The target is an archaeal cupin domain protein.

Target sequence: MNAIEVAEQAAELEEESEESVESIRTDSFSLEVMRFEPGDEDPLHAHAEEEIYHVTSGAGKINVEGDVSPVSQGDVIHLEPGTDHQFLEFEDELVMSVLYAPAKGSNN

Starting binder sequence: NPELEGLTPRDRRVVERLIASRESLRQTMRDNGLVGSDSPAGLELAATADATSIVIELYRRRAQ

Co-folded model of the target and the binder:
């Protein structure tokens, strides 16, 4: 299982011009690696699951229901179900792991 | 469970879900030999579990 090597997965996302890949899935959680770079668009959205982002590299901002805040390496961001959010204003890149609780799509 | 003490019914449901997810993540780490590992995979999963614990503690501190 190679699902949790964030730097390797981020390099693969960059190479393929893709923004995310699911690394692990169980009934109780799923984990994704996400990568954004300048010019990428993350539309405003919400999920039905708890989300915990951990910023592993880079910097940008997050809009949470209209409130825009900076995010950078080491930050932890929790979003309750139904919270509209989007990542934006990426400096060079923004790489994160995100835990969904329960697994993404379980509460739909 | 001390992580659930003092929580409103709503916050209790959130924290119960986070506890379940963190335990499942820890079980995934055990099943893959990653507990205490210095590999990139082990370090990231440990950091994710720690991030989850931080969120749980924030809920508890607000209830105090």
């Amino acid at each position: 299982m190679n699902a949790i090597e964030v730097a390797e997965q981020a390099a693969e996302l960059e190479e393929e011009s893709e923004e995310s890949v699911e690394s692990i899935r169980t009934d109780s959680f799923s984990l994704e690696v996400m990568r954004f770079e300048p010019g990428d668009e993350d539309p405003l959205h919400a999920h039905a699951e708890e989300e915990i982002y951990h910023v592993t590299s880079g910097a940008g901002k997050i809009n949470v229901e209209g409130d825009v805040s900076p995010v950078s390496q080491g930050d932890v961001i929790h979003l309750e179900p139904g919270t509209d959010h989007q990542f934006l204003e990426f400096e060079d890149e923004l790489v994160m792991s995100v835990l969904y609780a329960p697994a993404k799509g379980s509460n739909n | 469970n001390p992580e659930l003490e003092g929580l409103t019914p709503r916050d209790r449901r959130v924290v119960e879900r986070l506890i379940a997810s963190r335990e499942s993540l820890r079980q995934t780490m055990r099943d893959n030999g990653l507990v205490g590992s210095d590999s990139p995979a082990g370090l990231e999963l440990a950091a994710t579990a720690d991030a989850t614990s931080i969120v749980i503690e924030l809920y508890r501190r607000r209830a105090q």

All structures and binding effects described here were predicted by computation, and none was measured in a laboratory.

The first variant, S21I, gave a large predicted gain in affinity. On the binder's first helix, serine had made a hydrogen bond to the backbone of target S28. Isoleucine instead lay against target E50, L99 and A101, probably benefiting from covering the nonpolar surface there. The binder also shifted: its R17 formed a salt bridge with target E80, L18 moved from target E50 to H78, and L25 reached target L99, while its contacts with target T26 and M1 disappeared. This variant became the working design, the base for further edits.

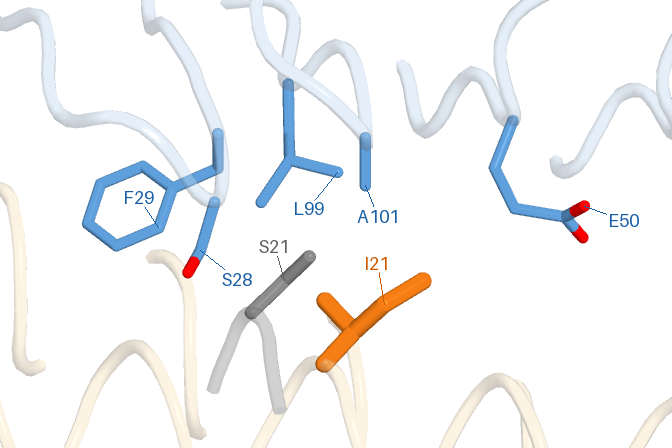
S21I with target S28, F29, E50, L99 and A101, showing the old side chain in gray, the new one in orange and target residues in blue. The close-ups each come from a single predicted structure, whose polar contacts are dashed; the text follows the consensus of the predictions, so the two can differ.

With E44V, on the second helix, the modelled interaction got weaker. Glutamate had rested against target M1, I24 and L31 and hydrogen-bonded to S23. Valine only grazed L31, and binder I54 lost touch with target V76. A short, branched side chain may lack the reach this position needs.

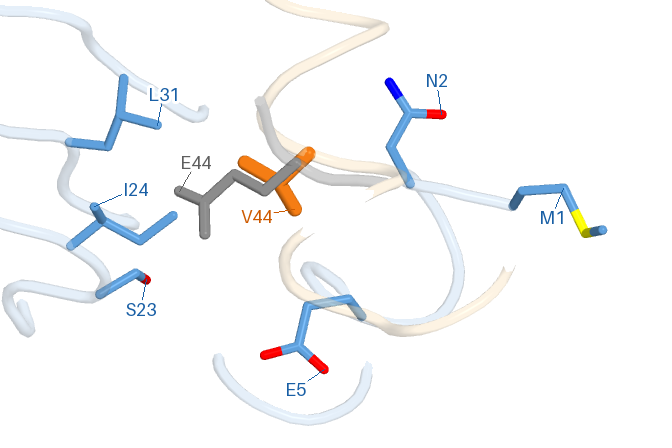
E44V among target M1, S23, I24 and L31.

Predicted affinity fell sharply with R17D. The first-helix arginine had formed salt bridges with target E50 and E80, whereas aspartate found no lasting partner. The binder shifted, and its I21 came away from target E50 and L99. Putting a negative charge near two glutamates plausibly replaced attraction with repulsion.

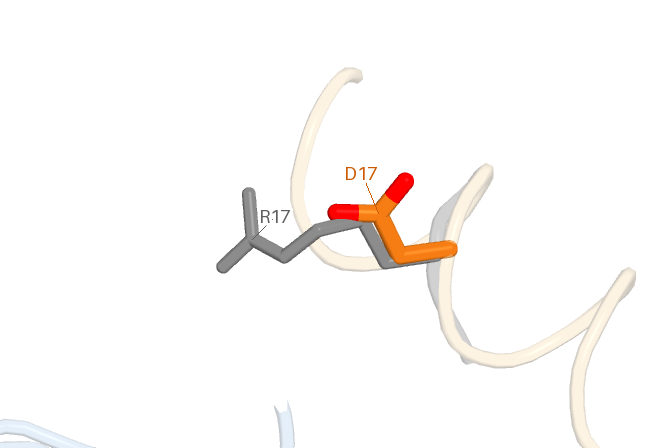
R17D, with the old binder laid onto the new pose and no target residue near enough to draw.

The variant A24 and I25 first appeared in, S24A+L25I+V55I, scored above the working design. On the first helix, binder position 24 still met target F29, and position 25 still met F29 and L99. On the second, I55 added target V76 to the I52 and H78 contacts valine had made, and binder E44 gained a hydrogen bond to target S97. Closer nonpolar packing or alanine's preference for helices could have helped, but the edits were not separated. All three were carried forward.

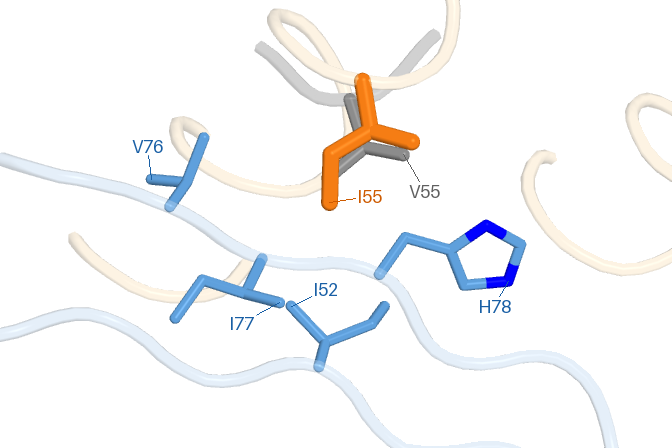
V55I beside target I52, V76 and H78.

R10E+L18M was strongly disfavored by the calculation. Binder R10, early in the first helix, had paired with target E80, and reversing its charge removed that salt bridge. Methionine at 18 touched target E50 and I52 as well as leucine's partner H78, but binder Y59 lost H78 and binder T52 lost target I52. Either edit could have been responsible, and methionine's wider reach did not rescue the pair.

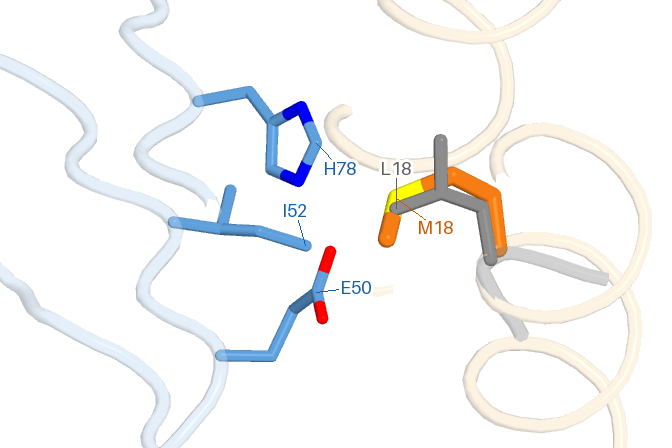
L18M with target E50, I52 and H78.

A24G+I25S brought a large predicted loss. Binder A24 and I25 had both leaned on target F29, with I25 also covering L99. The variant could not be placed reliably on the target, so its contacts were unknown. Glycine tends to loosen helices and serine offers little nonpolar surface, so both may have undermined this stretch of the first helix.

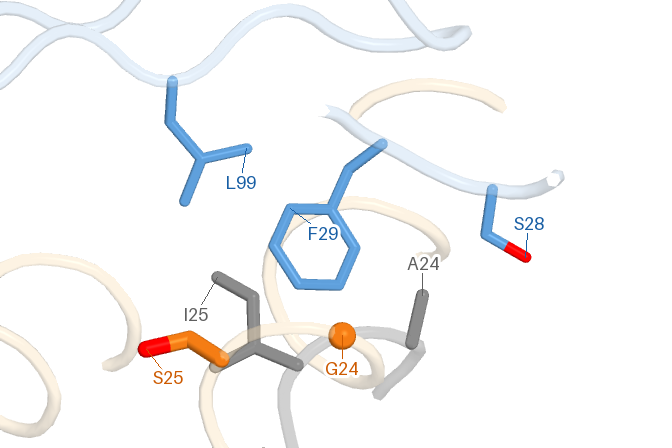
A24G+I25S, drawn with target S28, F29 and L99.

R10K left predicted affinity essentially unchanged. Lysine formed a salt bridge with target E80 just as arginine had, suggesting that either long, positive side chain could serve. The working design kept R10.

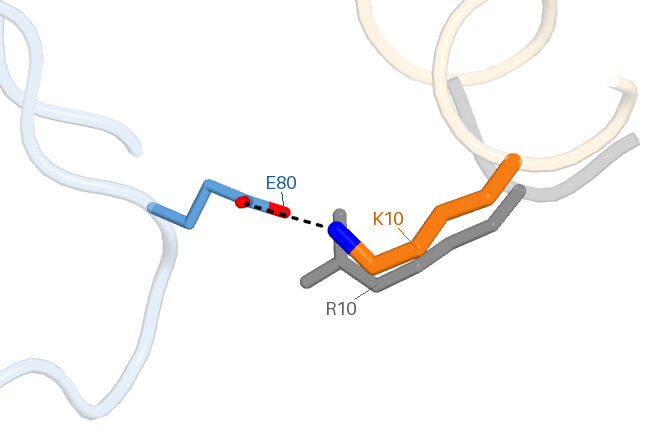
R10K and target E80.

The modelled interaction became much weaker with L18S. Leucine had sat against the ring of target H78, which serine hardly reached. Binder Y59 also lost its packing and hydrogen bond with that histidine, and a new contact between binder I21 and target I52 did not compensate. Leucine's bulk seemed to support the packing around H78.

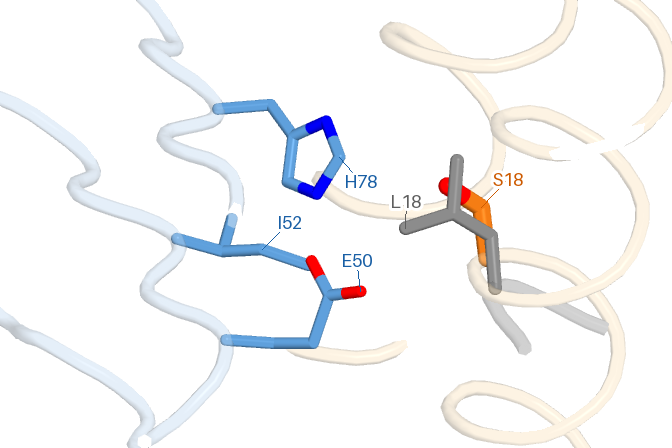
L18S near target E50, I52 and H78.

P40M+L45V+I54F, all on the second helix, scored far below the working design. Methionine at 40 touched target E5 where proline had touched A3 and I4. Leucine at 45 had fitted against target I24 and F29, but valine only brushed I24 and L31. Binder position 54 stayed on target V76. Thinner packing at 45 was a plausible cause, though the other edits could not be excluded.

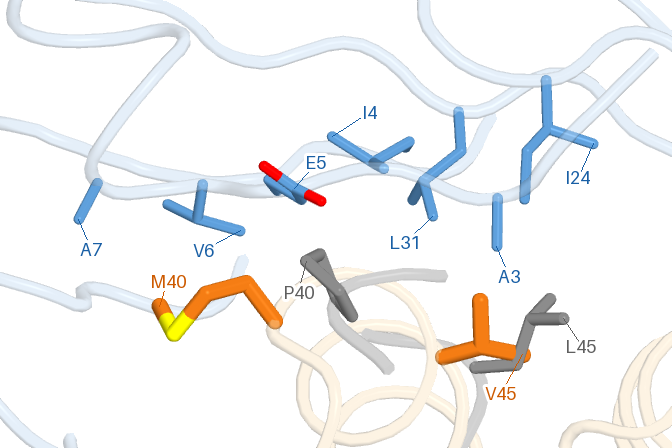
P40M+L45V with target A3, I4, E5, I24 and L31.

For V14I+E44Q+T48D, predicted affinity decreased steeply. Isoleucine at 14 made fuller contact with target E80 than valine had, and glutamine at 44 kept target L31 and the S97 hydrogen bond while losing V6. At 48, in the middle of the second helix, threonine's contact with target L99 gave way to an aspartate against target L31. Burying a charge beside leucines is usually costly, which may explain the result, although T48D was never tried alone.

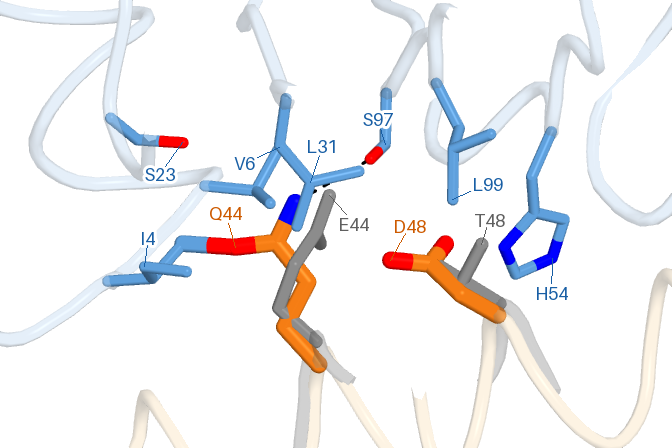
E44Q+T48D among target V6, L31, S97 and L99.

R10Y scored about level with the working design and was not adopted. Tyrosine replaced the salt bridge to target E80 with a hydrogen bond and packing against the same residue. A positive charge was apparently dispensable here when the side chain could engage E80 another way.

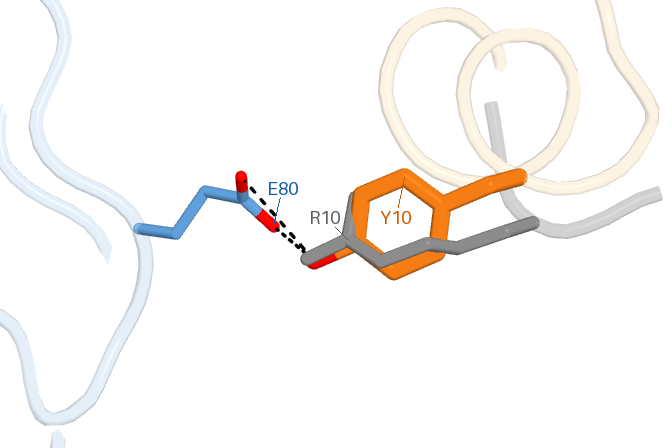
R10Y next to target E80.

I55V+L58R made the modelled interaction stronger. Returning binder position 55 to valine kept target H78 but gave up I52 and V76. Farther along the second helix, leucine at 58 had lacked a consistent partner, whereas arginine donated a hydrogen bond to the backbone of target V76. Binder L43 also gained target N2, and E44 gained target I24 while losing its bond to S97. The new backbone bond was a likely contributor, though its effect was not isolated. Both edits entered the working design.

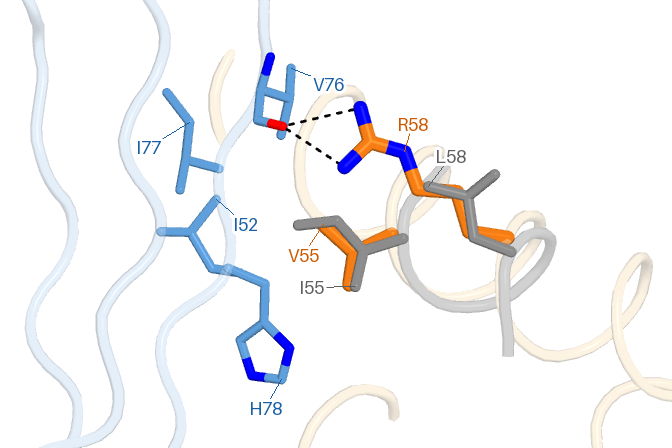
I55V+L58R alongside target I52, V76 and H78.

A predicted loss followed V14G. Valine had only skimmed target H78 and E80, and glycine made no persistent contact. Binder L18 and V55 picked up target E50 and I52, respectively, but R17 lost its salt bridge to target E80. Valine may have mattered indirectly, by steadying the helix one turn from that arginine.

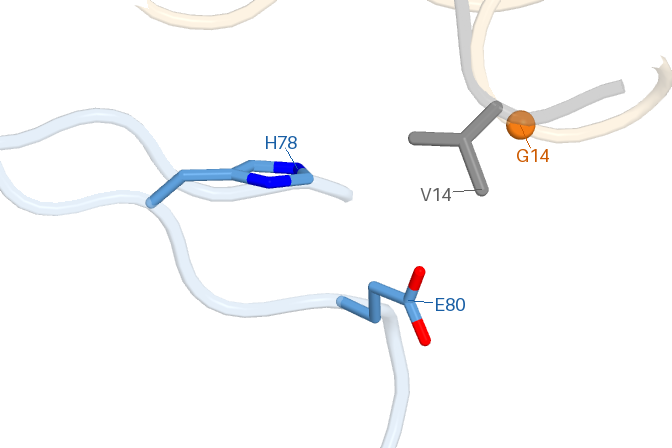
V14G with target H78 and E80.

The calculation heavily disfavored L18R+A24M+T48V. Before the edits, binder L18 had met target H78, A24 had met target F29, and T48 had met target L31 and L99. No dependable bound arrangement emerged afterward, so contacts could not explain the loss. A new charge at 18 or crowding at 24 remained possibilities.

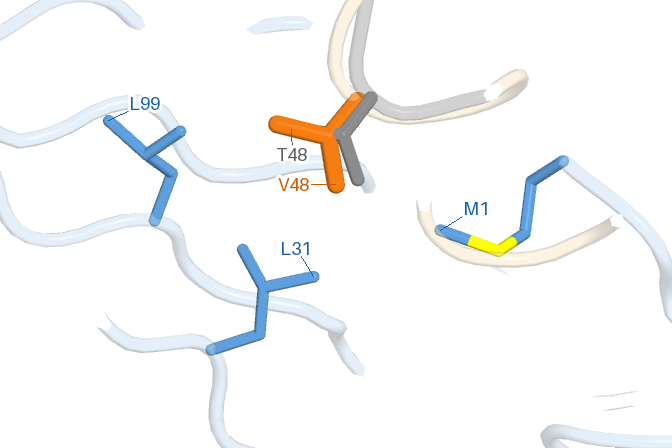
T48V with target M1, L31 and L99, the variant laid onto the earlier design's pose.

R17V+T52W also scored far lower, and its position on the target was uncertain. Valine could not reproduce binder R17's salt bridges to target E50 and E80, while tryptophan put a large ring where the small binder T52 had adjoined target I52. Lost charge pairing, a clash or both could have been at work.

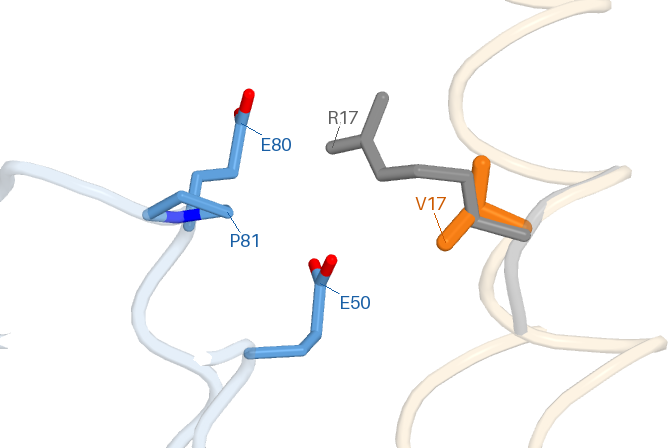
R17V with target E50, E80 and P81, the variant overlaid on the earlier design's pose.

E44L made no appreciable difference to predicted affinity, and glutamate stayed. Leucine held on to target L31 but gave up I24 and the S23 hydrogen bond, while binder L43 lost target N2. Set beside E44V, which was made in an earlier working design, this suggested that reaching L31 mattered more than the charge or the hydrogen bond.

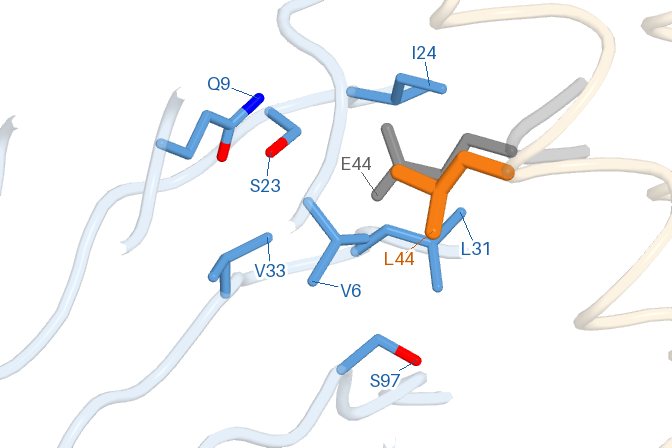
E44L among target S23, I24, L31 and S97.

With I25F+L43Y, the modelled interaction weakened greatly. Phenylalanine at 25 touched target F29 and L99, as isoleucine had, while tyrosine at 43 lost leucine's contact with target N2. These modest changes did not readily account for so large a drop, although a rigid ring may have fitted poorly in isoleucine's place.

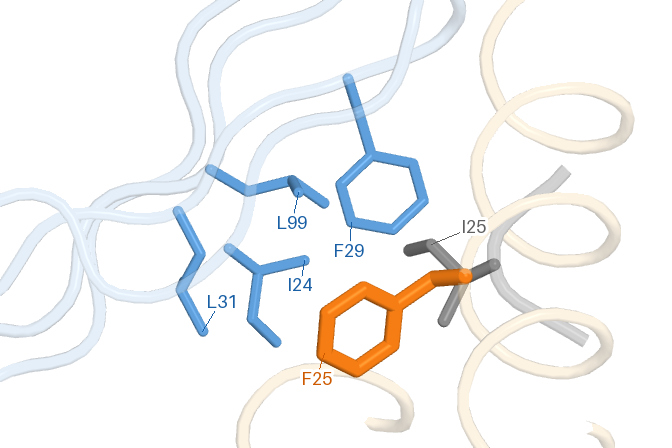
I25F beside target I24, F29, L31 and L99.

R10N+I25F+T48I produced another large predicted loss. Asparagine at 10 did not engage arginine's partner, target E80. Binder F25 retained target F29 and L99, I48 retained target L31 and L99, and contacts near the target's N-terminus rearranged. Both variants containing I25F fared badly, which cast suspicion on the ring without establishing it as the cause.

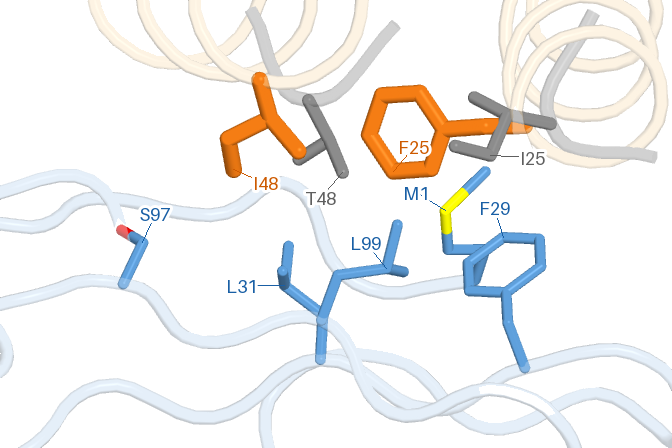
I25F+T48I with target F29, L31 and L99.

Predicted affinity decreased with R10E+E44Y+R58Y. Tyrosine at 44 spread across target S23, I24, L31 and S97, and hydrogen-bonded to the backbone of E32 where glutamate had bonded to S23. However, binder position 10 lost its salt bridge to target E80, and position 58 lost its bond to target V76. Those losses may have outweighed anything the broader contact at 44 offered.

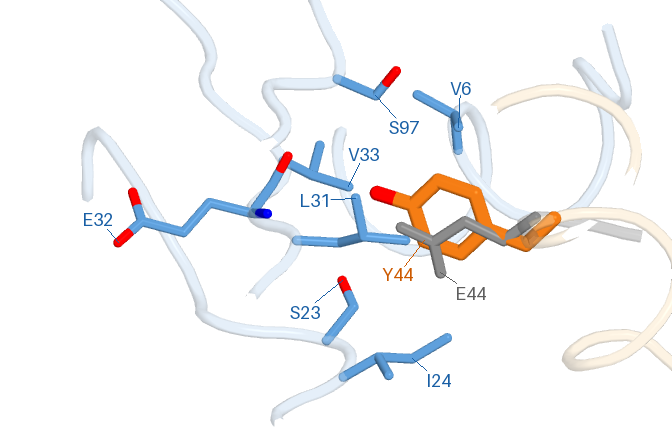
E44Y among target S23, I24, L31, E32 and S97.

The best design overall was the one left after I55V+L58R. It differed from the start by S21I+S24A+L25I+L58R, had a confidently modelled interface and scored far above the starting binder.

Final binder sequence: NPELEGLTPRDRRVVERLIAIREAIRQTMRDNGLVGSDSPAGLELAATADATSIVIERYRRRAQ

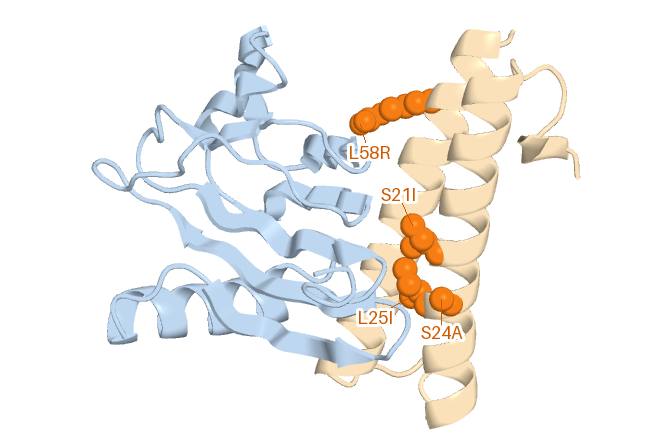
The final complex, with the target in pale blue, the binder in pale orange and side chains that differ from the start as orange spheres.

Against this target, the predictions favored a binder that covered the nonpolar face of the strands with well-sized side chains. On the first helix, that meant isoleucine at 21 against target L99 and A101, leucine at 18 against target H78, and alanine at 24 and isoleucine at 25 by target F29. On the second, the best design placed L45, T48 and T52 over target I24, L31, L99 and I52, although evidence for these positions, as for 24 and 25, came only from combined edits. Position 44 accepted glutamate or leucine, both long enough to reach target L31.

Around that core, the predictions favored arginine at 17 for target E50 and E80, and arginine, lysine or tyrosine at 10 for target E80. They also favored arginine at 58, bonded to the backbone of target V76, in combination with valine at 55. The clearest things to avoid were aspartate at 17, serine at 18 or 21, glycine at 14 and valine at 44. Combined edits also argued, less certainly, against acidic residues at 10 or 48, bulky rings at 25 or 52, and trimming the side chains around target F29.